User: The target is xylan 1,4-beta-xylosidase from Bacillota.

Target sequence: MKKKVGKTVYDTAEMTEVKRVAHGVYGDPAGYEEVLYVTESGKYFLYGIGGETSPYPAEKLVSLAKAKAAAWEKENA

Starting nanobody sequence: QLQLVESGGGLVQAGGSMRLSCAASSIIRYMTVGWHRQAPGKQRELVAKIENERTEYADSVKGRFTISRDNTKNTVYLQMNSLKVEDTAVYYCAAATLMMGEPYWGQGTQVTVSS

The two are predicted to dock like this:
Amino acid sequence: MKKKVGKTVYDTAEMTEVKRVAHGVYGDPAGYEEVLYVTESGKYFLYGIGGETSPYPAEKLVSLAKAKAAAWEKENA
Amino acid sequence: QLQLVESGGGLVQAGGSMRLSCAASSIIRYMTVGWHRQAPGKQRELVAKIENERTEYADSVKGRFTISRDNTKNTVYLQMNSLKVEDTAVYYCAAATLMMGEPYWGQGTQVTVSS
């Protein structure tokens, strides 16, 4: 997935997957998945995708501050 | 998308108790979930919030209201005891992940406390 932040286009295909967490069964409309990525420059992104009744009925990608990425990892340990 | 449905509101006498429910269409274990209320002519205010294992309450409801979560039912509750006339409001459930600038909101449930 690609996302433009300022003048830069980021692509998850070029990022390193730090952690992937599934919530429920992915084929289920209520199920969803979150993936934490990091770029070579140390920038964090969180990716979400899920079923129709989930928080991510369409894929979503947002940048995260390092502290929020650490908090997410702790919550999903 | 995520849907939240509040229930359990209605009319209650002052000093009484009531439990509100917020049923979610998805797994809420990892979300921040809160109850807000809005009285006529006033701004919406946070009443109670649950995030991970932490709870937070508005000063006006501490000791009277309890927020809890049943992750097997994807439901959050607000137990309201020792109700006062000033607790009369529409109560809204809100839920968010870290990816969200704004929470998902329910449609609200009316709570009316009569003297």
């Amino acid at each position: 997935m690609k996302k433009k932040v300022g003048k830069t286009v980021y692509d998850t295909a070029e990022m390193t997957e730090v952690k992937r967490v599934a919530h429920g069964v992915y084929g289920d409309p209520a199920g969803y998945e979150e993936v934490l990525y990091v770029t070579e420059s140390g920038k964090y992104f969180l990716y979400g995708i899920g079923g129709e009744t989930s928080p991510y009925p369409a894929e979503k990608l947002v940048s995260l501050a390092k502290a929020k990425a650490a908090a997410w990892e702790k919550e999903n340990a | 998308q995520l849907q939240l449905v509040e229930s359990g509101g209605g009319l209650v006498q002052a000093g009484g108790s009531m439990r509100l429910s917020c049923a979610a269409s998805s797994i809420i274990r990892y979300m921040t979930v809160g109850w807000h209320r809005q009285a006529p002519g006033k701004q919406r205010e946070l009443v109670a919030k649950i995030e991970n294992e932490r709870t937070e309450y508005a000063d006006s409801v501490k000791g009277r209201f309890t927020i809890s979560r049943d992750n097997t039912k994807n439901t959050v509750y607000l137990q309201m005891n020792s109700l006062k006339v000033e607790d009369t409001a529409v109560y809204y459930c809100a839920a968010a992940t870290l990816m969200m600038g704004e929470p998902y909101w329910g449609q609200g449930t009316q709570v009316t406390v009569s003297s």

The structures and binding effects described here may be plausible, but all are predicted rather than measured.

Numbering each chain sequentially, what happens with asparagine in place of the nanobody's Tyr30, phenylalanine in place of Thr97 and aspartate in place of Leu98?

Reply: Tyr30, in CDR1, rests against target His23. In CDR3, Thr97 touches target Pro55 and hydrogen-bonds to Tyr56, while Leu98 meets target Trp72. The variant is predicted to be severely damaging, with no reliable binding pose. Crowding at 97 or charge at the hydrophobic position 98 could be responsible.

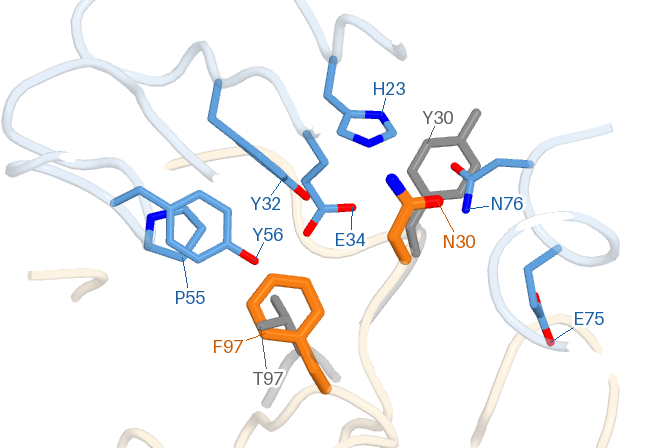
Asparagine 30 and phenylalanine 97 (orange) are overlaid on the earlier pose with the old side chains (gray), near target His23, Pro55 and Tyr56 (blue). The close-ups each come from a single predicted structure, whose polar contacts are dashed; the text follows the consensus of the predictions, so the two can differ.

User: What about arginine in place of Ser26, isoleucine in place of Met99 and leucine in place of Met100?

Reply: Ser26, in CDR1, hydrogen-bonds to the backbone of target Ala30. In CDR3, Met99 nestles among target Leu46, Tyr47, Gly48, Tyr56, Lys60 and Val62, and Met100 grazes that lysine. This set is predicted to be highly damaging. No convincing complex forms, and the three effects cannot be separated.

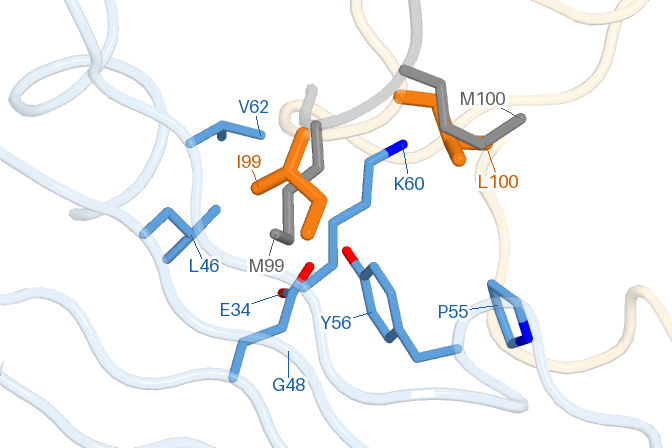
Isoleucine 99 and leucine 100 appear with target Leu46, Tyr56 and Lys60.

User: And alanine in place of Ser26, with tryptophan in place of Tyr30?

Reply: The originals contact target Ala30 and His23, respectively. Replacing them is predicted to be damaging. Tryptophan still meets His23, but alanine touches target Ser54 and lacks serine's hydrogen bond, a possible cause. Binder Gln1 and Met31 also lose contact with target Pro57 and Tyr32, respectively.

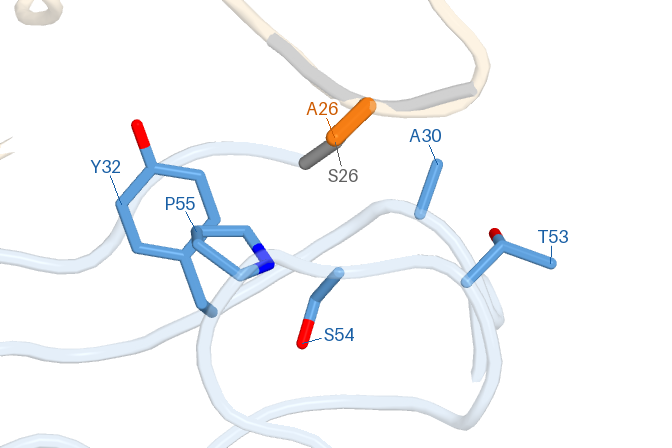
Alanine 26 is shown with target Ala30 and Ser54.

User: How does threonine in place of Ile27 fare with asparagine in place of Leu98?

Reply: Ile27, in CDR1, lies against target Gly24, and its backbone hydrogen-bonds to target Tyr32. Leu98 leans on target Trp72. The pair is predicted to be very damaging and leaves the pose uncertain. Both mutations add polarity where hydrophobic packing probably matters.

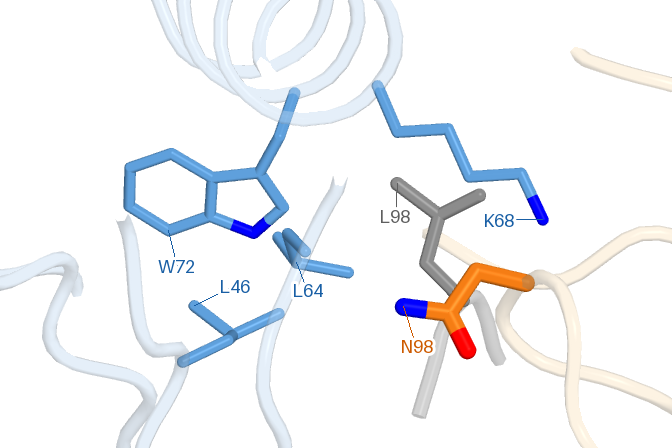
Asparagine 98 is superimposed on the earlier pose near target Leu46 and Trp72.

User: What if aspartate goes in place of Ser26 and tyrosine in place of Met31?

Reply: Ser26 bonds to target Ala30, and Met31, also in CDR1, sits against target Tyr32 and Pro55. The change is predicted to be strongly damaging, with no dependable docking. A rigid ring may not fit where flexible methionine does, or aspartate may suit the target backbone poorly.

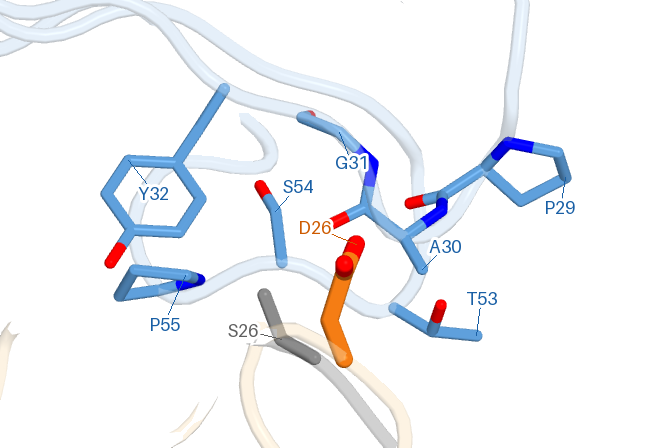
Aspartate 26 is laid onto the earlier pose beside target Ala30 and Tyr32.

User: Consider leucine in place of both Ile27 and Tyr30, plus methionine in place of Leu98.

Reply: These positions touch target Gly24, His23 and Trp72, in that order. The combination is predicted to be damaging. Leu27 shifts to target His23, Leu30 adds target Glu75 and Asn76, and Met98 adds target Leu46 and Leu64. However, binder Ser25 loses its backbone hydrogen bond to target Thr53, and Met31 leaves target Tyr32. Disturbing CDR1 may outweigh the added packing.

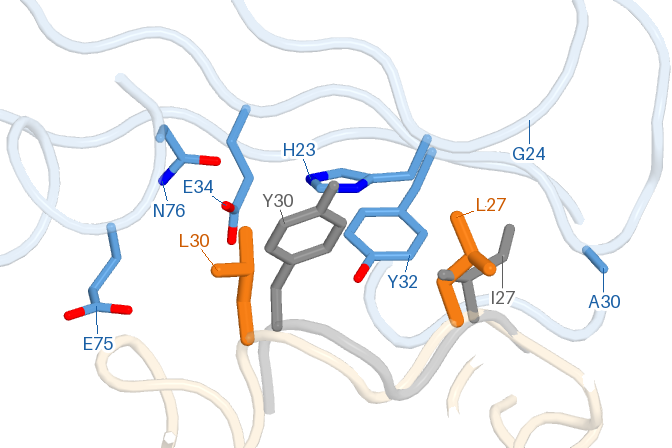
Leucines 27 and 30 are drawn with target His23, Gly24 and Glu75.

User: What comes of leucine in place of Thr97 and methionine in place of Leu98?

Reply: Thr97 hydrogen-bonds to target Tyr56, and Leu98 contacts target Trp72. This variant is predicted to be severely damaging, and its placement is unresolved. Leucine has no hydroxyl to keep that bond, which may contribute.

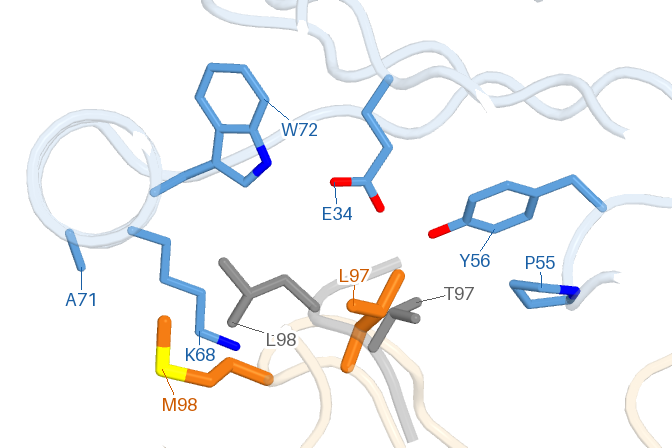
Leucine 97 and methionine 98 are overlaid on the earlier pose near target Tyr56 and Trp72.

User: And valine in place of Ile27, with tyrosine in place of Met31?

Reply: Both originals contact target Tyr32, with Ile27 also on target Gly24 and Met31 on target Pro55. The result is predicted to be highly damaging, without a credible pose. Both variants carrying tyrosine 31 fare badly, which suggests crowding, though neither isolates it.

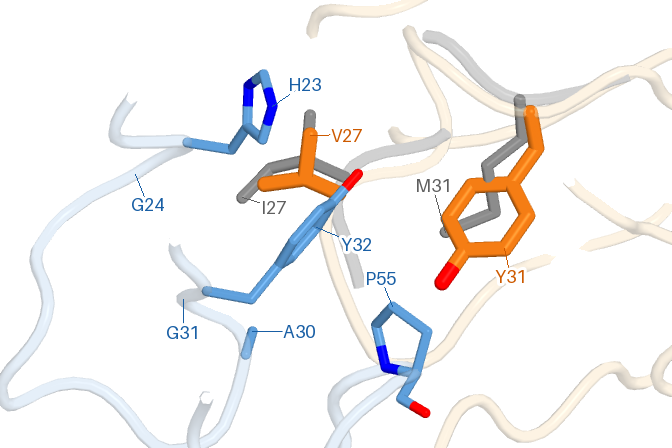
Valine 27 and tyrosine 31 are placed on the earlier pose by target Gly24, Tyr32 and Pro55.

User: How about aspartate in place of Ser26 and glycine in place of Tyr30?

Reply: Serine bonds to target Ala30, and the tyrosine lies on target His23. Exchanging them is predicted to be very damaging. No clear binding mode emerges, perhaps because glycine removes packing and loosens the loop while aspartate adds an awkward charge.

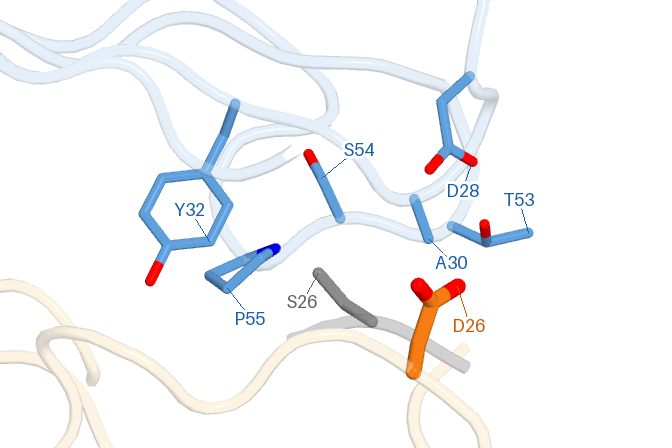
Aspartate 26 appears with target Asp28, Ala30 and Ser54.

User: What does arginine in place of Ser26 do alongside isoleucine in place of Met31?

Reply: Ser26 engages target Ala30, while Met31 covers target Tyr32 and Pro55. Together the mutations are predicted to be strongly damaging, with no trustworthy pose. Arginine's bulk or isoleucine's branching could distort CDR1.

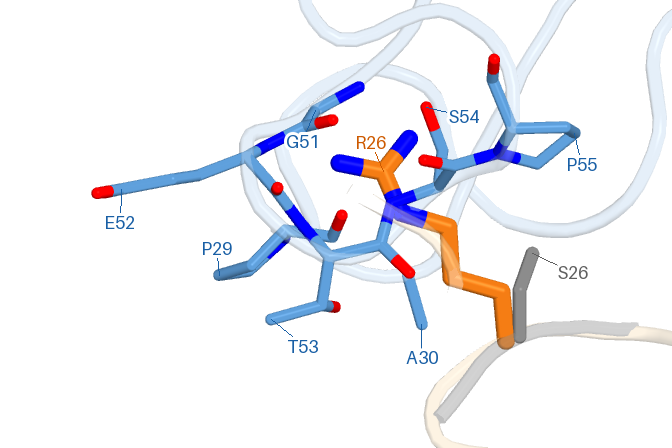
Arginine 26 is superimposed on the earlier pose among target Ala30, Glu52 and Thr53.

User: Suppose proline goes in place of Ile27, aspartate in place of Asn52 and serine in place of Thr97.

Reply: Each original makes a hydrogen bond: Ile27's backbone to target Tyr32, Asn52 in CDR2 to target Glu75, and Thr97 to target Tyr56. The trio is predicted to be severely damaging, and the nanobody finds no settled position. Proline may constrain the backbone badly, and aspartate may repel Glu75.

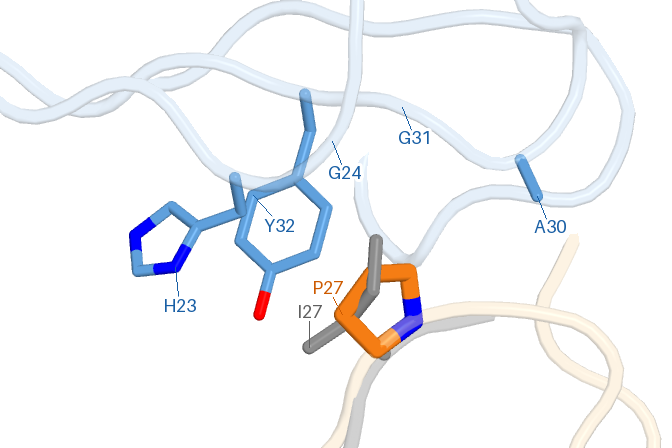
Proline 27 is shown with target Gly24 and Tyr32.

User: What about threonine in place of Ser26 and asparagine in place of Ile27?

Reply: These neighbors contact target Ala30, Gly24 and Tyr32. Changing them is predicted to be highly damaging, leaving no reliable complex. Threonine keeps a hydroxyl, so its extra methyl or the loss of hydrophobic isoleucine may be the problem.

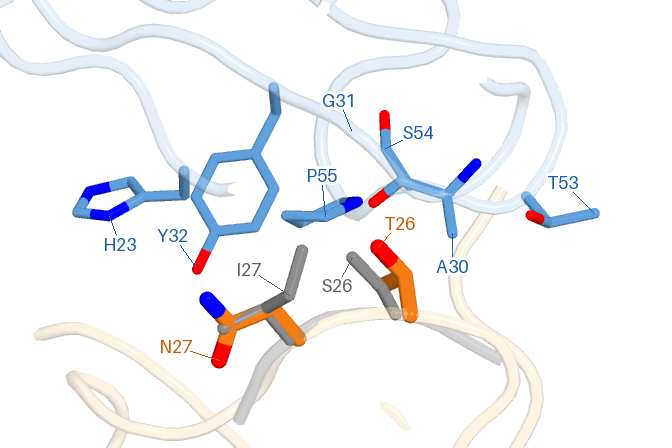
Threonine 26 and asparagine 27 are laid onto the earlier pose near target Ala30 and Tyr32.

User: And arginine in place of Ser26, again with asparagine in place of Ile27?

Reply: The same contacts with target Ala30, Gly24 and Tyr32 are involved. This too is predicted to be very damaging, with the docking undefined. This stretch of CDR1 seems to need a close fit. The starting sequence remains the best design so far.

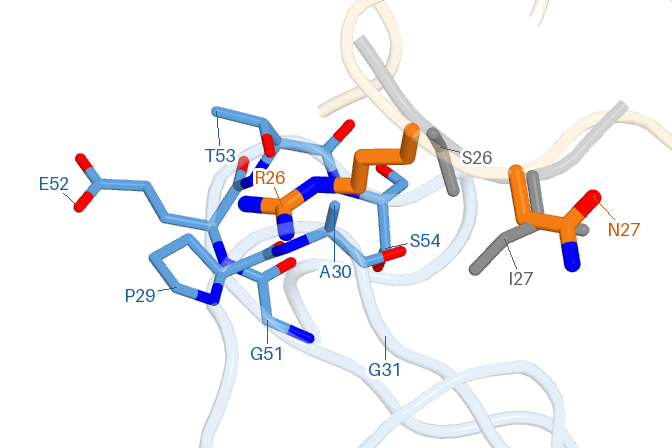
Arginine 26 and asparagine 27 are overlaid on the earlier pose beside target Ala30 and Thr53.

User: How do valine in place of Thr97 and histidine in place of Leu98 fare?

Reply: Thr97 meets target Pro55 and Tyr56, and Leu98 meets target Trp72. The pair is predicted to be strongly damaging and yields no convincing pose. Valine mimics threonine's shape without its hydroxyl, and histidine is more polar than leucine, so either could matter.

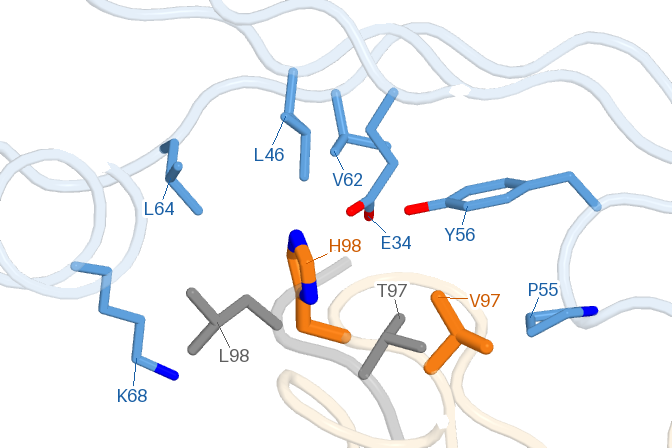
Valine 97 and histidine 98 appear with target Leu46, Pro55 and Tyr56.

User: What happens with arginine in place of Glu51, lysine in place of Asn52 and isoleucine in place of Met99?

Reply: Glu51, in CDR2, has no stable target contact, Asn52 bonds to target Glu75, and Met99 occupies the target patch around Leu46, Tyr56 and Val62. The variant is predicted to be advantageous and becomes the best design so far.

Arg51 forms a salt bridge with Glu75, whose backbone accepts a hydrogen bond from Lys52. Ile99 stays in the patch, trading target Gly48 for Glu34. Binder Leu98 gains target Leu46, while Gln1 and Thr97 lose their packing against target Pro57 and Pro55, respectively. Better charge matching is a likely reason, though no mutation is isolated.

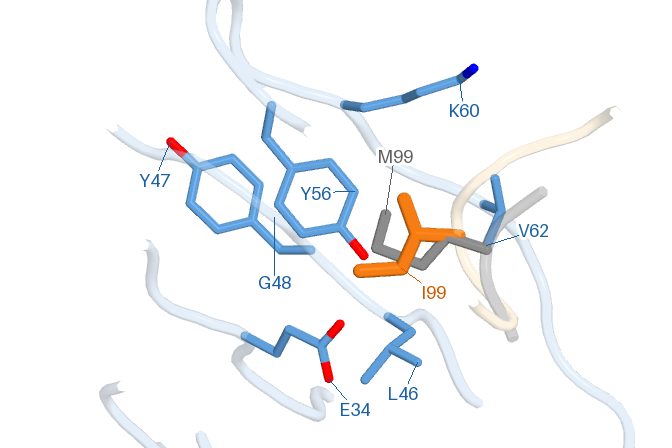
Isoleucine 99 is drawn among target Glu34, Leu46, Tyr56 and Val62.

User: On that design, what about glycine in place of Arg54 and lysine in place of Tyr104?

Reply: Arg54, in CDR2, forms a salt bridge with target Glu75. Tyr104, in CDR3, touches target Pro55 in the starting design but has no lasting contact in this one. The pair is predicted to be advantageous, and both mutations carry forward. Neither new residue holds onto the target. Binder Leu2 gains contact with target Pro55, while binder Glu53 approaches the like-charged Glu75. These contacts do not readily explain the gain.

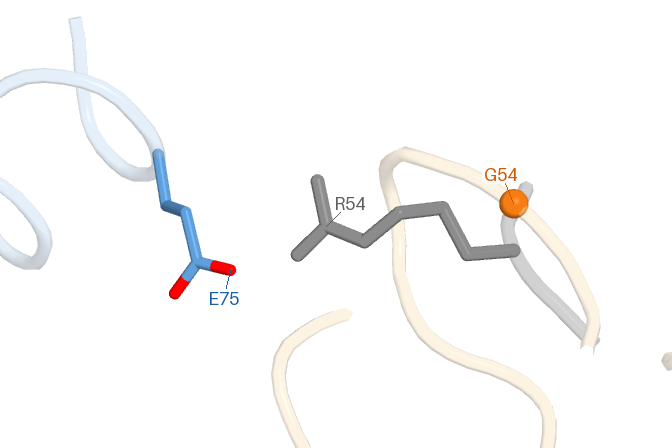
Glycine in place of Arg54 is shown with target Glu75.

User: And lysine in place of Gly54, with methionine in place of Leu98?

Reply: Gly54 makes no persistent contact, and Leu98 touches target Leu46 and Trp72. Predicted to be advantageous, this variant becomes the best design so far. Met98 keeps both contacts and reaches target Ala71. Lys54 forms a salt bridge with target Glu75, binder Arg51 presses against that glutamate, and binder Glu53 is no longer close to it. Charge pairing and broader packing may both help, although methionine 98 also appears in damaging variants with other partners.

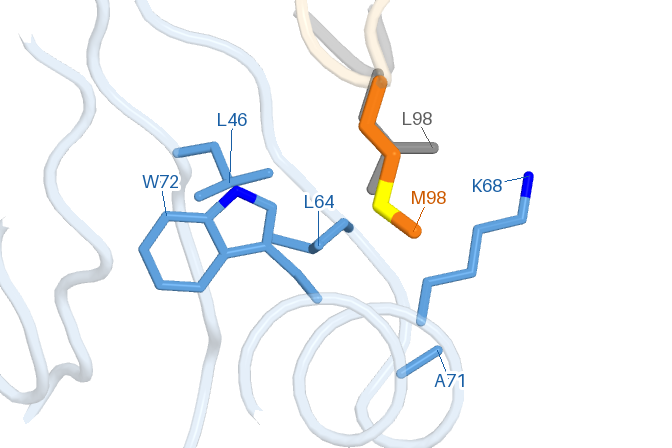
Methionine 98 appears with target Leu46, Ala71 and Trp72.

User: What about asparagine in place of Thr97 and valine in place of Met98?

Reply: Thr97 bonds to target Tyr56, and Met98 spans target Leu46, Ala71 and Trp72. The change is predicted to be severely damaging. Asn97 bonds to target Glu34 as well as Tyr56, but Val98 retains only Leu46. Target Glu75 loses the Lys54 salt bridge and Arg51 packing, and binder Tyr30 loses a contact with target Asn76. Valine may be too short to hold the target's helix.

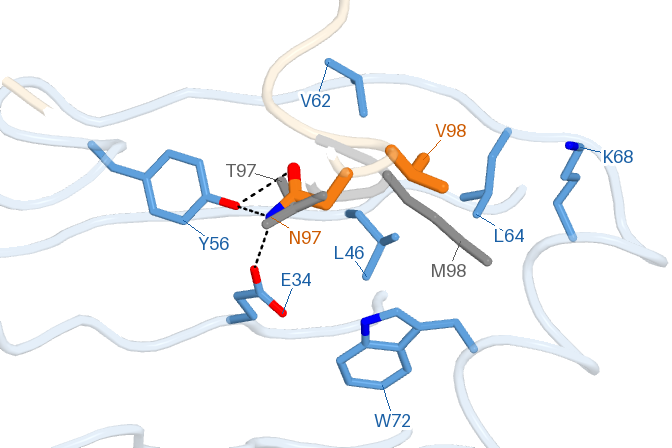
Asparagine 97 and valine 98 are shown with target Glu34, Leu46, Tyr56 and Trp72.

User: Which design is best overall, and what does this target want from a binder?

Reply: The best carries Arg51, Lys52, Lys54, Met98, Ile99 and Lys104. Together they are predicted to be strongly advantageous over the start, with a confidently modelled interface.

Its sequence: QLQLVESGGGLVQAGGSMRLSCAASSIIRYMTVGWHRQAPGKQRELVAKIRKEKTEYADSVKGRFTISRDNTKNTVYLQMNSLKVEDTAVYYCAAATMIMGEPKWGQGTQVTVSS

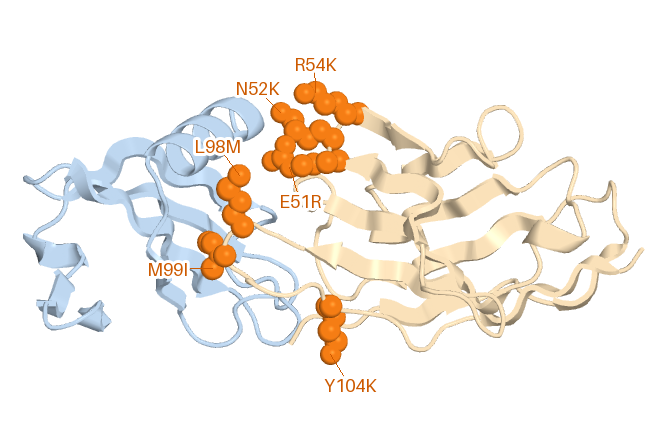
The whole complex shows the target in pale blue and the binder in pale orange, with side chains that differ from the start as orange spheres.

The predictions favor positive side chains at binder positions 51, 52 and 54, around Glu75 on the target's helix. In CDR3, they favor a small hydrogen-bonding threonine at 97 for target Tyr56, a hydrophobic residue at 98 long enough to reach target Trp72, and another at 99 against the target strands bearing Leu46 and Val62.

They also favor leaving CDR1 intact: small Ser26 bonding to target Ala30, with hydrophobic Ile27, aromatic Tyr30 and flexible Met31 covering target His23, Tyr32 and Pro55. Framework Gln1, Leu2 and Ser25 add hydrogen bonds to the target loop from Glu52 to Ser54.

Because the mutations come in groups, individual preferences are inferences, but the predictions argue against bulk or charge at 26, polar residues or proline at 27, tyrosine at 31, acidic residues near target Glu75, replacing Thr97, and short or polar side chains at 98.